User: How does a small helical protein cover a greasy patch edged with charged and polar side chains? The site lies on a hemerythrin domain-containing protein from Absicoccus, and the binder is a 76-residue minibinder.

Target sequence: MYAIDLMMNEHIQIRDMLEVMRAMAKQLKEGKDVPIEDFETTVDFARNYGDKHHHMKEEDILFPELMDQVWMTMDIIQGVMLPEHQEGRDHISRLADALEQCKEQVSEEAVSQAIFEIDAYTMLLKEHTEKEDQVLYQIALMHLPKESKEKVDHLCKVKEEKEPVDNYLQMLESLKAKYL

Starting binder: SILKEMQEELEEFLEMKKEGRSDEEKKKQVLIMFELMMEYMEEKAENGEETEEVKEADKIIEVMMKEFLEFFKDFQ

Predicted structure:
């Protein structure tokens, strides 16, 4: 399935950014200077690549089709996967708030908040993407009807054509070179 | 029988939890259980009979679905 291969590759890119974020937080904990602009880049990536581009394909395309065609997935999607997407958004929002506070005046409290939100976000998303790769996406491959697979593939391809992501992938590679 | 297979695979998963087996092994078992649930539901929809075996299998499916949801919530 094109869409599953696409989104599993996006998970690889997302998990690479999570490693970058953890490395940045570690340097900050060790008393090293980490430019605030680099943290802001991770927020941009999380919001635009991880959420608007990747999670919206799941929420708008894959998950509705799964819940409609494979009804046993409904409780998992509604009770676990969608709440985890929202929890991830909330962590990034609080990280962004902490970064804005640091731009006005650096404080131990704002730095501690930023580190906390990074640690929570990266742990959540690592586990979340692994559950999708290893279980939920496999269920889609095995149990979605052919017509549903073709629909999901088509709609994901349309979204890829409308939403170029090269700039976010370049941001990721720059940060990986700097922190990994 | 599908009932026997469902019982065996649920018992294997519960033993994996008790033994503290890795998440990787438990993920594979969760997929096996999901496959059996899908097979059962397909057979049930085609046959439509409410036998003692069907009633017993429905109880096992309720436990499997509970374990499946808990696994996803507690994934480490």
């Amino acid at each position: 399935m094109y869409a599953i291969d696409l989104m599993m590759n996006e998970h690889i890119q997302i998990r690479d950014m999570l490693e970058v974020m953890r490395a940045m937080a570690k340097q900050l904990k060790e008393g090293k200077d980490v430019p605030i602009e680099d943290f802001e880049t991770t927020v941009d990536f999380a919001r635009n690549y991880g959420d608007k581009h990747h999670h919206m394909k799941e929420e708008d395309i894959l998950f509705p089709e799964l819940m409609d065609q494979v009804w046993m997935t409904m409780d998992i999607i509604q009770g676990v996967m969608l709440p985890e997407h929202q929890e991830g958004r909330d962590h990034i929002s609080r990280l962004a708030d902490a970064l804005e506070q640091c731009k006005e005046q650096v404080s131990e409290e704002a730095v501690s908040q930023a580190i906390f939100e990074i640690d929570a976000y990266t742990m959540l998303l690592k586990e979340h993407t692994e559950k999708e790769d290893q279980v939920l996406y496999q269920i889609a491959l095995m149990h979605l009807p052919k017509e549903s697979k073709e629909k999901v593939d088509h709609l994901c391809k349309v979204k890829e054509e409308k939403e170029p992501v090269d700039n976010y992938l370049q941001m990721l590679e720059s940060l990986k070179a700097k922190y990994l | 029988s599908i009932l026997k297979e469902m019982q065996e695979e649920l018992e294997e998963f519960l033993e994996m939890k008790k033994e503290g087996r890795s998440d990787e092994e438990k993920k594979k078992q969760v997929l096996i259980m999901f496959e059996l649930m899908m097979e059962y539901m397909e057979e049930k929809a085609e046959n439509g009979e409410e036998t003692e075996e069907v009633k017993e299998a429905d109880k096992i499916i309720e436990v499997m679905m509970k374990e499946f949801l808990e696994f996803f919530k507690d994934f480490q």

Advisor: It has to bury nonpolar surface without stranding polar groups away from water. Here the target's Val70, Met72, Ile76, Val80, Val135 and Ile139 form the patch, bordered by Glu127, Glu130, Lys131, Gln134 and His143. The binder meets it with helices 2 and 3 and a short tail. All structures and outcomes here are computed rather than measured. Each design is compared with the incumbent, the best so far.

User: Should I prioritize Lys73 to Gly with Gln76 to Arg when choosing binders to make?

Advisor: No, predicted binding falls. The binder's Lys73, on helix 3, rests against target Val80, while Gln76 in its tail only grazes target Glu127. Glycine removes the side chain and may loosen the helix end, but the variant cannot be placed reliably, so the cause is uncertain.

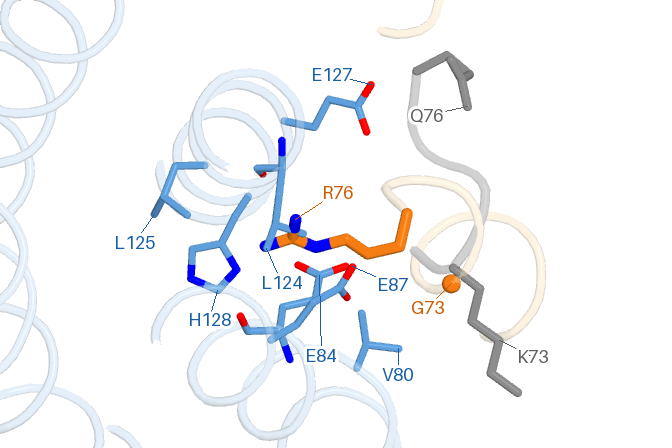
Lys73 to Gly and Gln76 to Arg laid onto the earlier pose, with old side chains gray, new ones orange and target residues, including Val80, Glu84 and Glu127, blue. These views use one predicted model apiece and draw its polar contacts as dashes; the text counts only contacts that most of the models share.

User: Is binding lower or higher after Phe68 to Trp and Phe72 to Gln?

Advisor: Much lower, by prediction. On binder helix 3, Phe68 covers target Ile76, Val135 and Ile139, while its neighbour Phe72 lies against target Ile76, Val80, Met81, Lys131 and Val135. No dependable pose emerges for the variant. A polar amide probably suits this largely greasy surface poorly, and the bulkier tryptophan may also interfere.

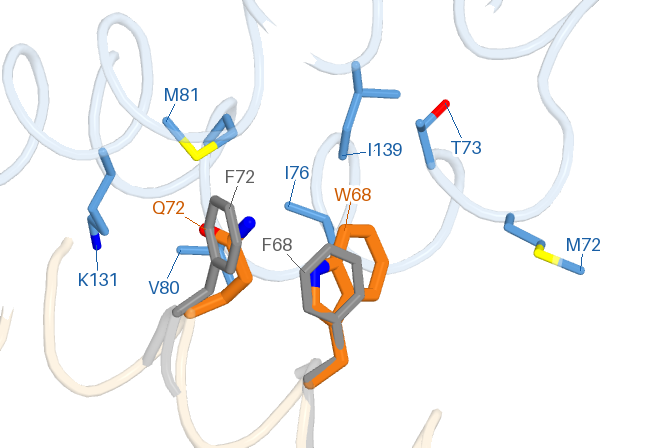
Phe68 to Trp and Phe72 to Gln overlaid on the earlier pose, near target Ile76, Val80, Met81 and Ile139.

User: What is the expected affinity change for Phe34 to Lys with Phe75 to Ser?

Advisor: A large predicted decrease. Binder Phe34, on helix 2, sits among target Val70, Met72, Ile139 and His143, and the tail's Phe75 lies along target Glu127, Glu130 and Lys131. The new arrangement is unresolved, but lysine would bring charge into a nonpolar site and serine would cover far less than a ring.

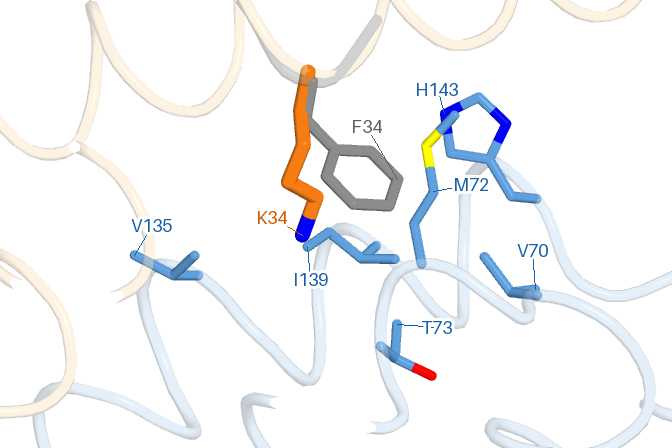
Phe34 to Lys superimposed on the earlier pose, among target Val70, Met72, Ile139 and His143.

User: Categorise Lys27 to Ser: affinity-enhancing, affinity-reducing or affinity-neutral.

Advisor: Strongly affinity-enhancing in the prediction, so this becomes the incumbent. Lys27, on binder helix 2, hydrogen-bonds to target Gln134 and presses against both it and Val135. Serine keeps the hydrogen bond without that packing, and binder Phe68 also draws back from target Ile76 and Val135. Lost contacts do not themselves explain a gain. Perhaps a short side chain makes the same bond without the cost of confining a long, charged one.

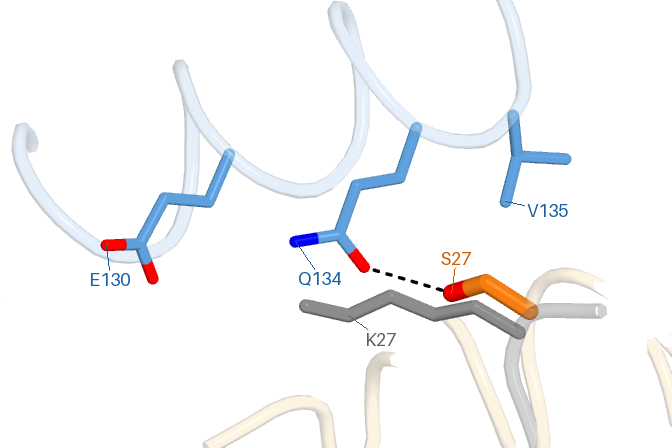
Lys27 to Ser beside target Glu130, Gln134 and Val135.

User: Does a design with Leu31 to Val, Met38 to Glu and Phe75 to Pro deserve priority?

Advisor: No, modelled binding falls steeply. On helix 2, Val31 keeps leucine's contact with target Val135 but trades Gln138 for Met142. Binder Glu38 loses methionine's contact with target Val70 and sets a charged side chain against Met72 and His143. In the tail, proline only brushes target Glu127 and Lys131, where the ring lay firmly. Any of these could contribute.

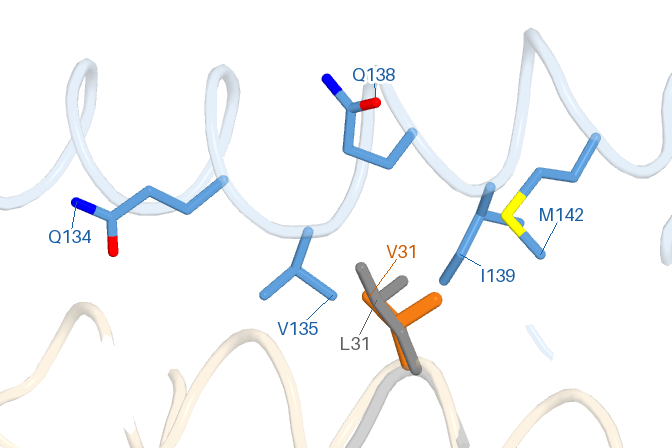
Leu31 to Val facing target Val135, Gln138 and Met142.

User: Does binding go down or up with Asp23 to Glu, Ser27 to Met and Phe68 to Pro?

Advisor: It is predicted to go down. Binder Met27 spreads over target Glu130, Lys131, Gln134 and Val135 but forfeits the hydrogen bond to Gln134. The binder's positions 23 and 68 lose their faint contacts, and proline may distort helix 3. Its Phe34 also shifts from target Val70 and His143 toward Ile76, suggesting a wider disturbance.

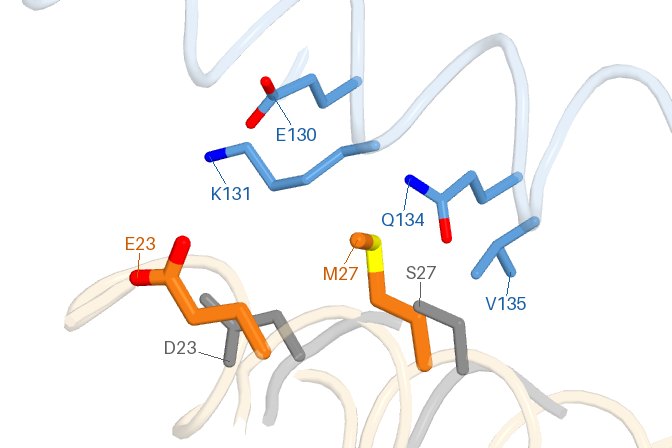
Ser27 to Met and Asp23 to Glu near target Glu130, Lys131, Gln134 and Val135.

User: What should happen to affinity with Met38 to Ile, Phe72 to Gln and Phe75 to Tyr?

Advisor: A large decrease is expected. In the incumbent, Met38 covers target Val70, Met72 and His143, while the two rings flank target Lys131. The variant has no trustworthy placement. Glutamine at binder position 72 is again a suspect, although it is never tested alone.

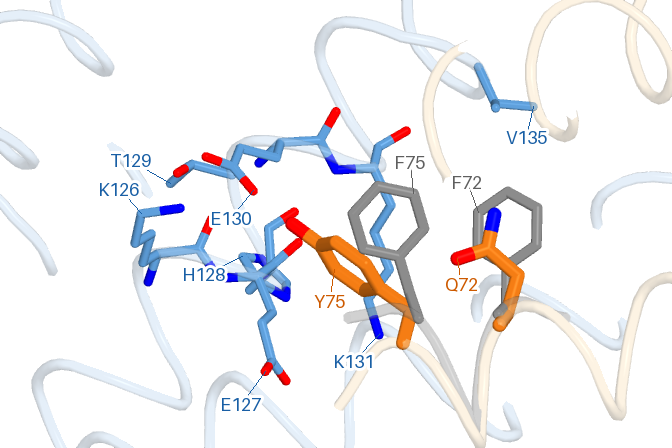
Phe72 to Gln and Phe75 to Tyr laid onto the earlier pose, by target Glu127, Glu130, Lys131 and Val135.

User: How would you classify Glu35 to Lys, Phe72 to Lys and Phe75 to Lys together?

Advisor: As sharply affinity-reducing, by prediction. They replace Glu35 on helix 2, which hydrogen-bonds to target His143, and both rings beside target Lys131. The new contacts cannot be read with confidence. Lysines might seem suited to the acidic rim, but at binder position 72 the charge would probably face hydrophobic surface.

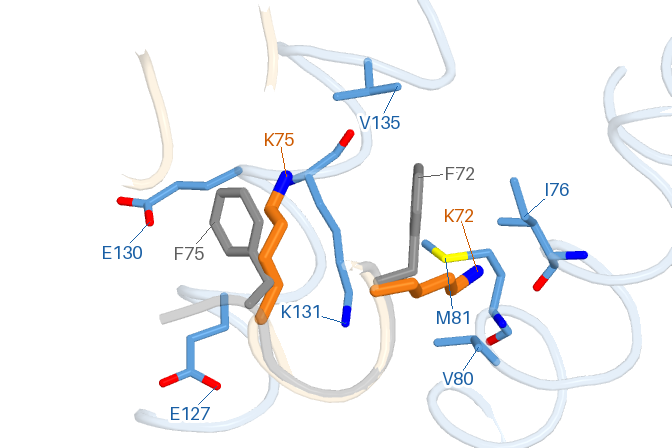
Phe72 to Lys and Phe75 to Lys overlaid on the earlier pose, with target Ile76, Val80, Glu127 and Lys131.

User: Is Arg21 to Lys worth prioritizing?

Advisor: There is no particular reason to, since predicted binding is about the same. This binder loop position makes no lasting target contact with either side chain, and the positive charge is conserved. The incumbent still carries only Lys27 to Ser.

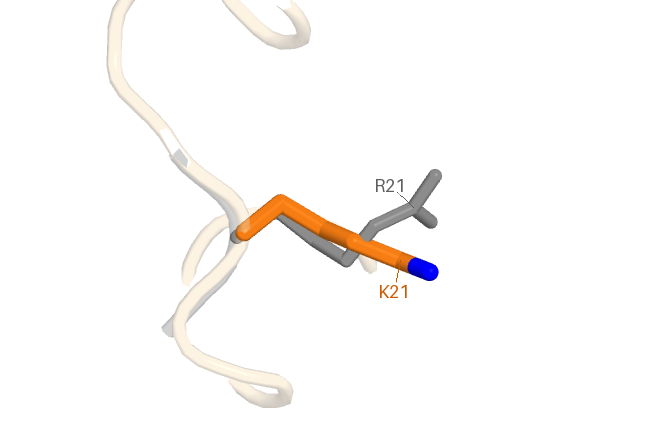
Arg21 to Lys, with no target residue near enough to draw.

User: Is binding lower or higher after Glu35 to Ala and Ile61 to Val?

Advisor: Higher, as modelled, and both mutations enter the incumbent. Binder Ala35 gives up the hydrogen bond to target His143 and merely skims it and Met142. Position 61, on helix 3, has no steady target contact before or after. The contacts offer no clear explanation. Glutamate's bond may not repay the cost of shedding water, or valine may adjust the binder's own packing.

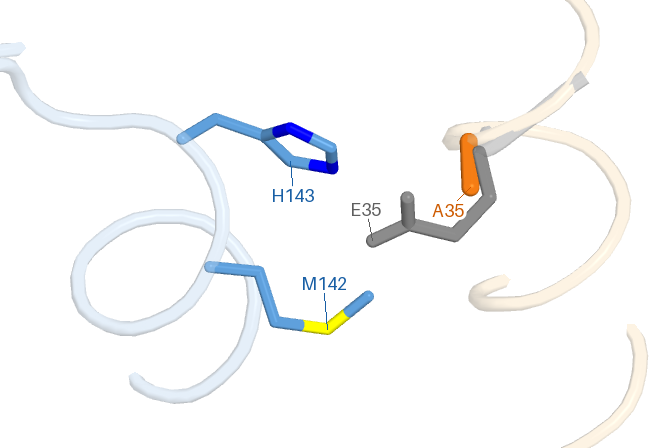
Glu35 to Ala beside target Met142 and His143.

User: What affinity change is expected from Phe34 to Tyr, Phe72 to Leu and Gln76 to Val?

Advisor: A decrease is predicted. Binder Tyr34 retains target Met72, Ile139 and His143 but loses Val70 and Thr73, and binder Met38 slips off target Val70 and Met72. The binder's Leu72 holds target Ile76 and Val135 without reaching Val80 or Met81, while its Val76 remains peripheral. The added hydroxyl may unsettle helix 2's fit, but its effect cannot be separated from the others.

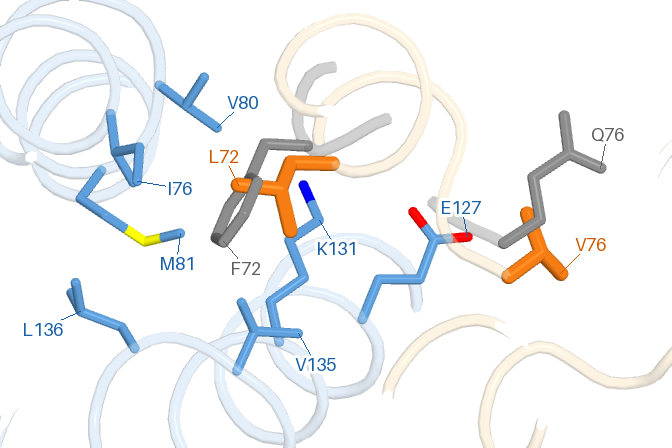
Phe72 to Leu and Gln76 to Val near target Ile76, Val80, Glu127 and Val135.

User: Which category fits Met37 to Arg, Leu69 to Glu and Phe72 to Leu?

Advisor: Strongly affinity-reducing, as computed. Arg37 on helix 2 still lies against target Met72. On helix 3, Leu69 lightly touches target Asp75, Ile76 and Val80, whereas glutamate grazes only Val80. Binder Leu72 again covers less than the ring. Placing new charges beside nonpolar surface, one of them near the target's acidic Asp75, is a plausible cost.

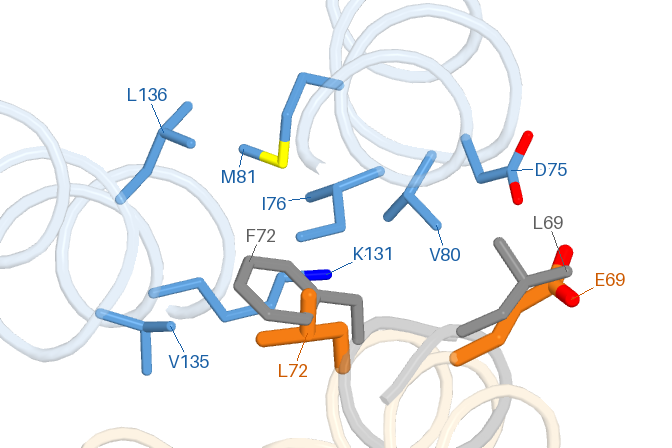
Phe72 to Leu and Leu69 to Glu opposite target Asp75, Ile76, Val80 and Val135.

User: Should I prioritize Asp23 to Lys, Phe68 to Ile and Phe72 to Leu?

Advisor: Yes, predicted binding rises, and all three join the incumbent. On helix 2, Asp23 scarcely reaches target Gln134, whereas lysine forms a salt bridge with target Glu130, despite the like charge of nearby Lys126. Binder Ile68 only brushes target Ile76, as the ring did. Binder Leu72 keeps target Ile76, Lys131 and Val135, plus the backbone hydrogen bond to Lys131, and binder Leu69 settles onto target Asp75 and Ile76. The salt bridge is an appealing explanation, though unisolated. Leucine at position 72 can evidently be tolerated, which casts suspicion on its companions in the previous two designs.

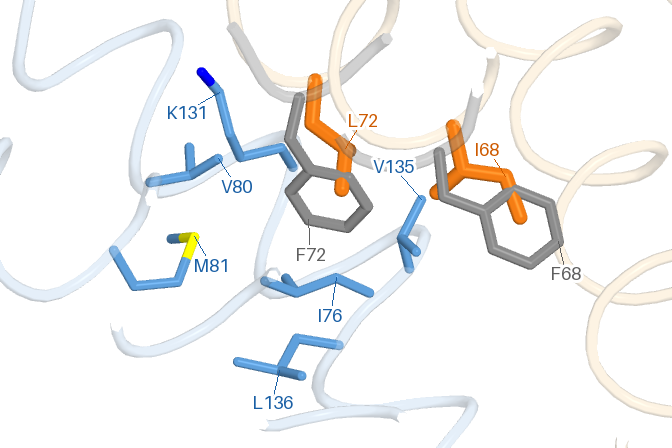
Phe72 to Leu and Phe68 to Ile against target Ile76, Val80, Lys131 and Val135.

User: Does Leu69 to Lys leave binding lower or higher?

Advisor: Neither, as the prediction is essentially the same, so the incumbent keeps leucine. Lysine leaves target Asp75 and Ile76 for Gly79, while binder Met65 picks up target Ile76, which may compensate.

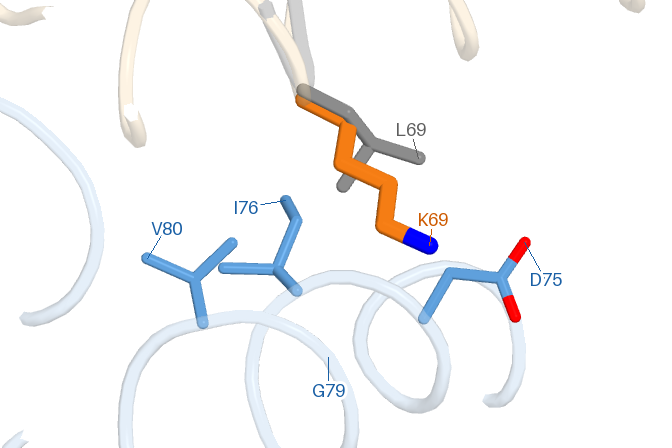
Leu69 to Lys beside target Asp75, Ile76, Gly79 and Val80.

User: What is the expected affinity change for Glu24 to Thr with Ser27 to His?

Advisor: A modelled decrease. Position 24 on helix 2 only grazes target Gln134 either way. Binder His27 keeps the hydrogen bond to Gln134 and adds packing against it and Val135. However, binder Lys23 switches its salt bridge from target Glu130 to Glu127, and binder Leu72 loses target Val135. As with lysine and methionine, bulk at position 27 may hinder the fit elsewhere.

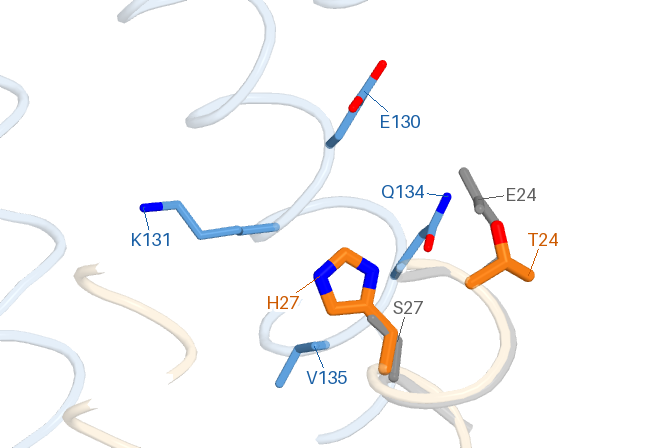
Ser27 to His and Glu24 to Thr near target Glu130, Gln134 and Val135.

User: Which design comes out best overall?

Advisor: The one carrying Asp23 to Lys, Lys27 to Ser, Glu35 to Ala, Ile61 to Val, Phe68 to Ile and Phe72 to Leu. It is predicted to bind far better than the start, with a confidently modelled interface.

Its sequence: SILKEMQEELEEFLEMKKEGRSKEEKSKQVLIMFALMMEYMEEKAENGEETEEVKEADKIVEVMMKEILEFLKDFQ

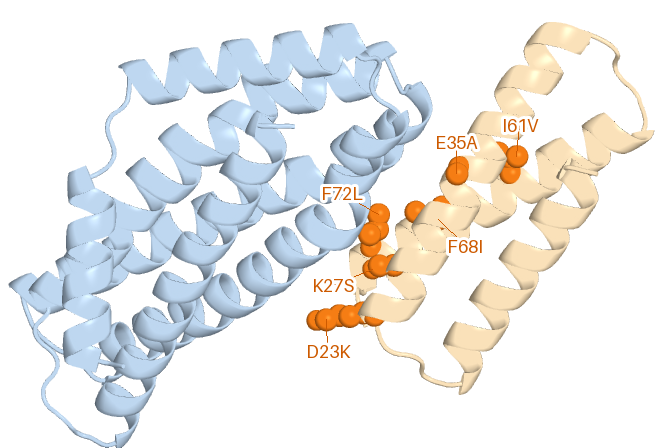
The whole final complex, with the target pale blue, the binder pale orange and side chains that differ from the start as orange spheres.

User: What does this target want from a binder?

Advisor: The predictions favor a hydrophobic centre. On binder helix 2, Leu31 covers target Val135, Gln138 and Ile139, while the binder's Phe34, Met37, Met38 and Met41 gather around the target stretch from Val70 to Thr73. Binder position 72 suits leucine or phenylalanine against target Ile76 and Val135. The binder's Lys73 and Phe75 extend the footprint, and its Leu69 can give way to lysine with little predicted change.

At the rim, the clearest preference is for a small hydrogen-bonding side chain at binder position 27, facing target Gln134. Lysine at binder position 23, near target Glu130, and alanine at 35 are favored too, though only tested alongside other mutations. With the same caveat, the predictions discourage bulk at binder position 27, charge at 34, 37 or 38, polar residues at 72, proline or glycine in helix 3, and replacing Phe75.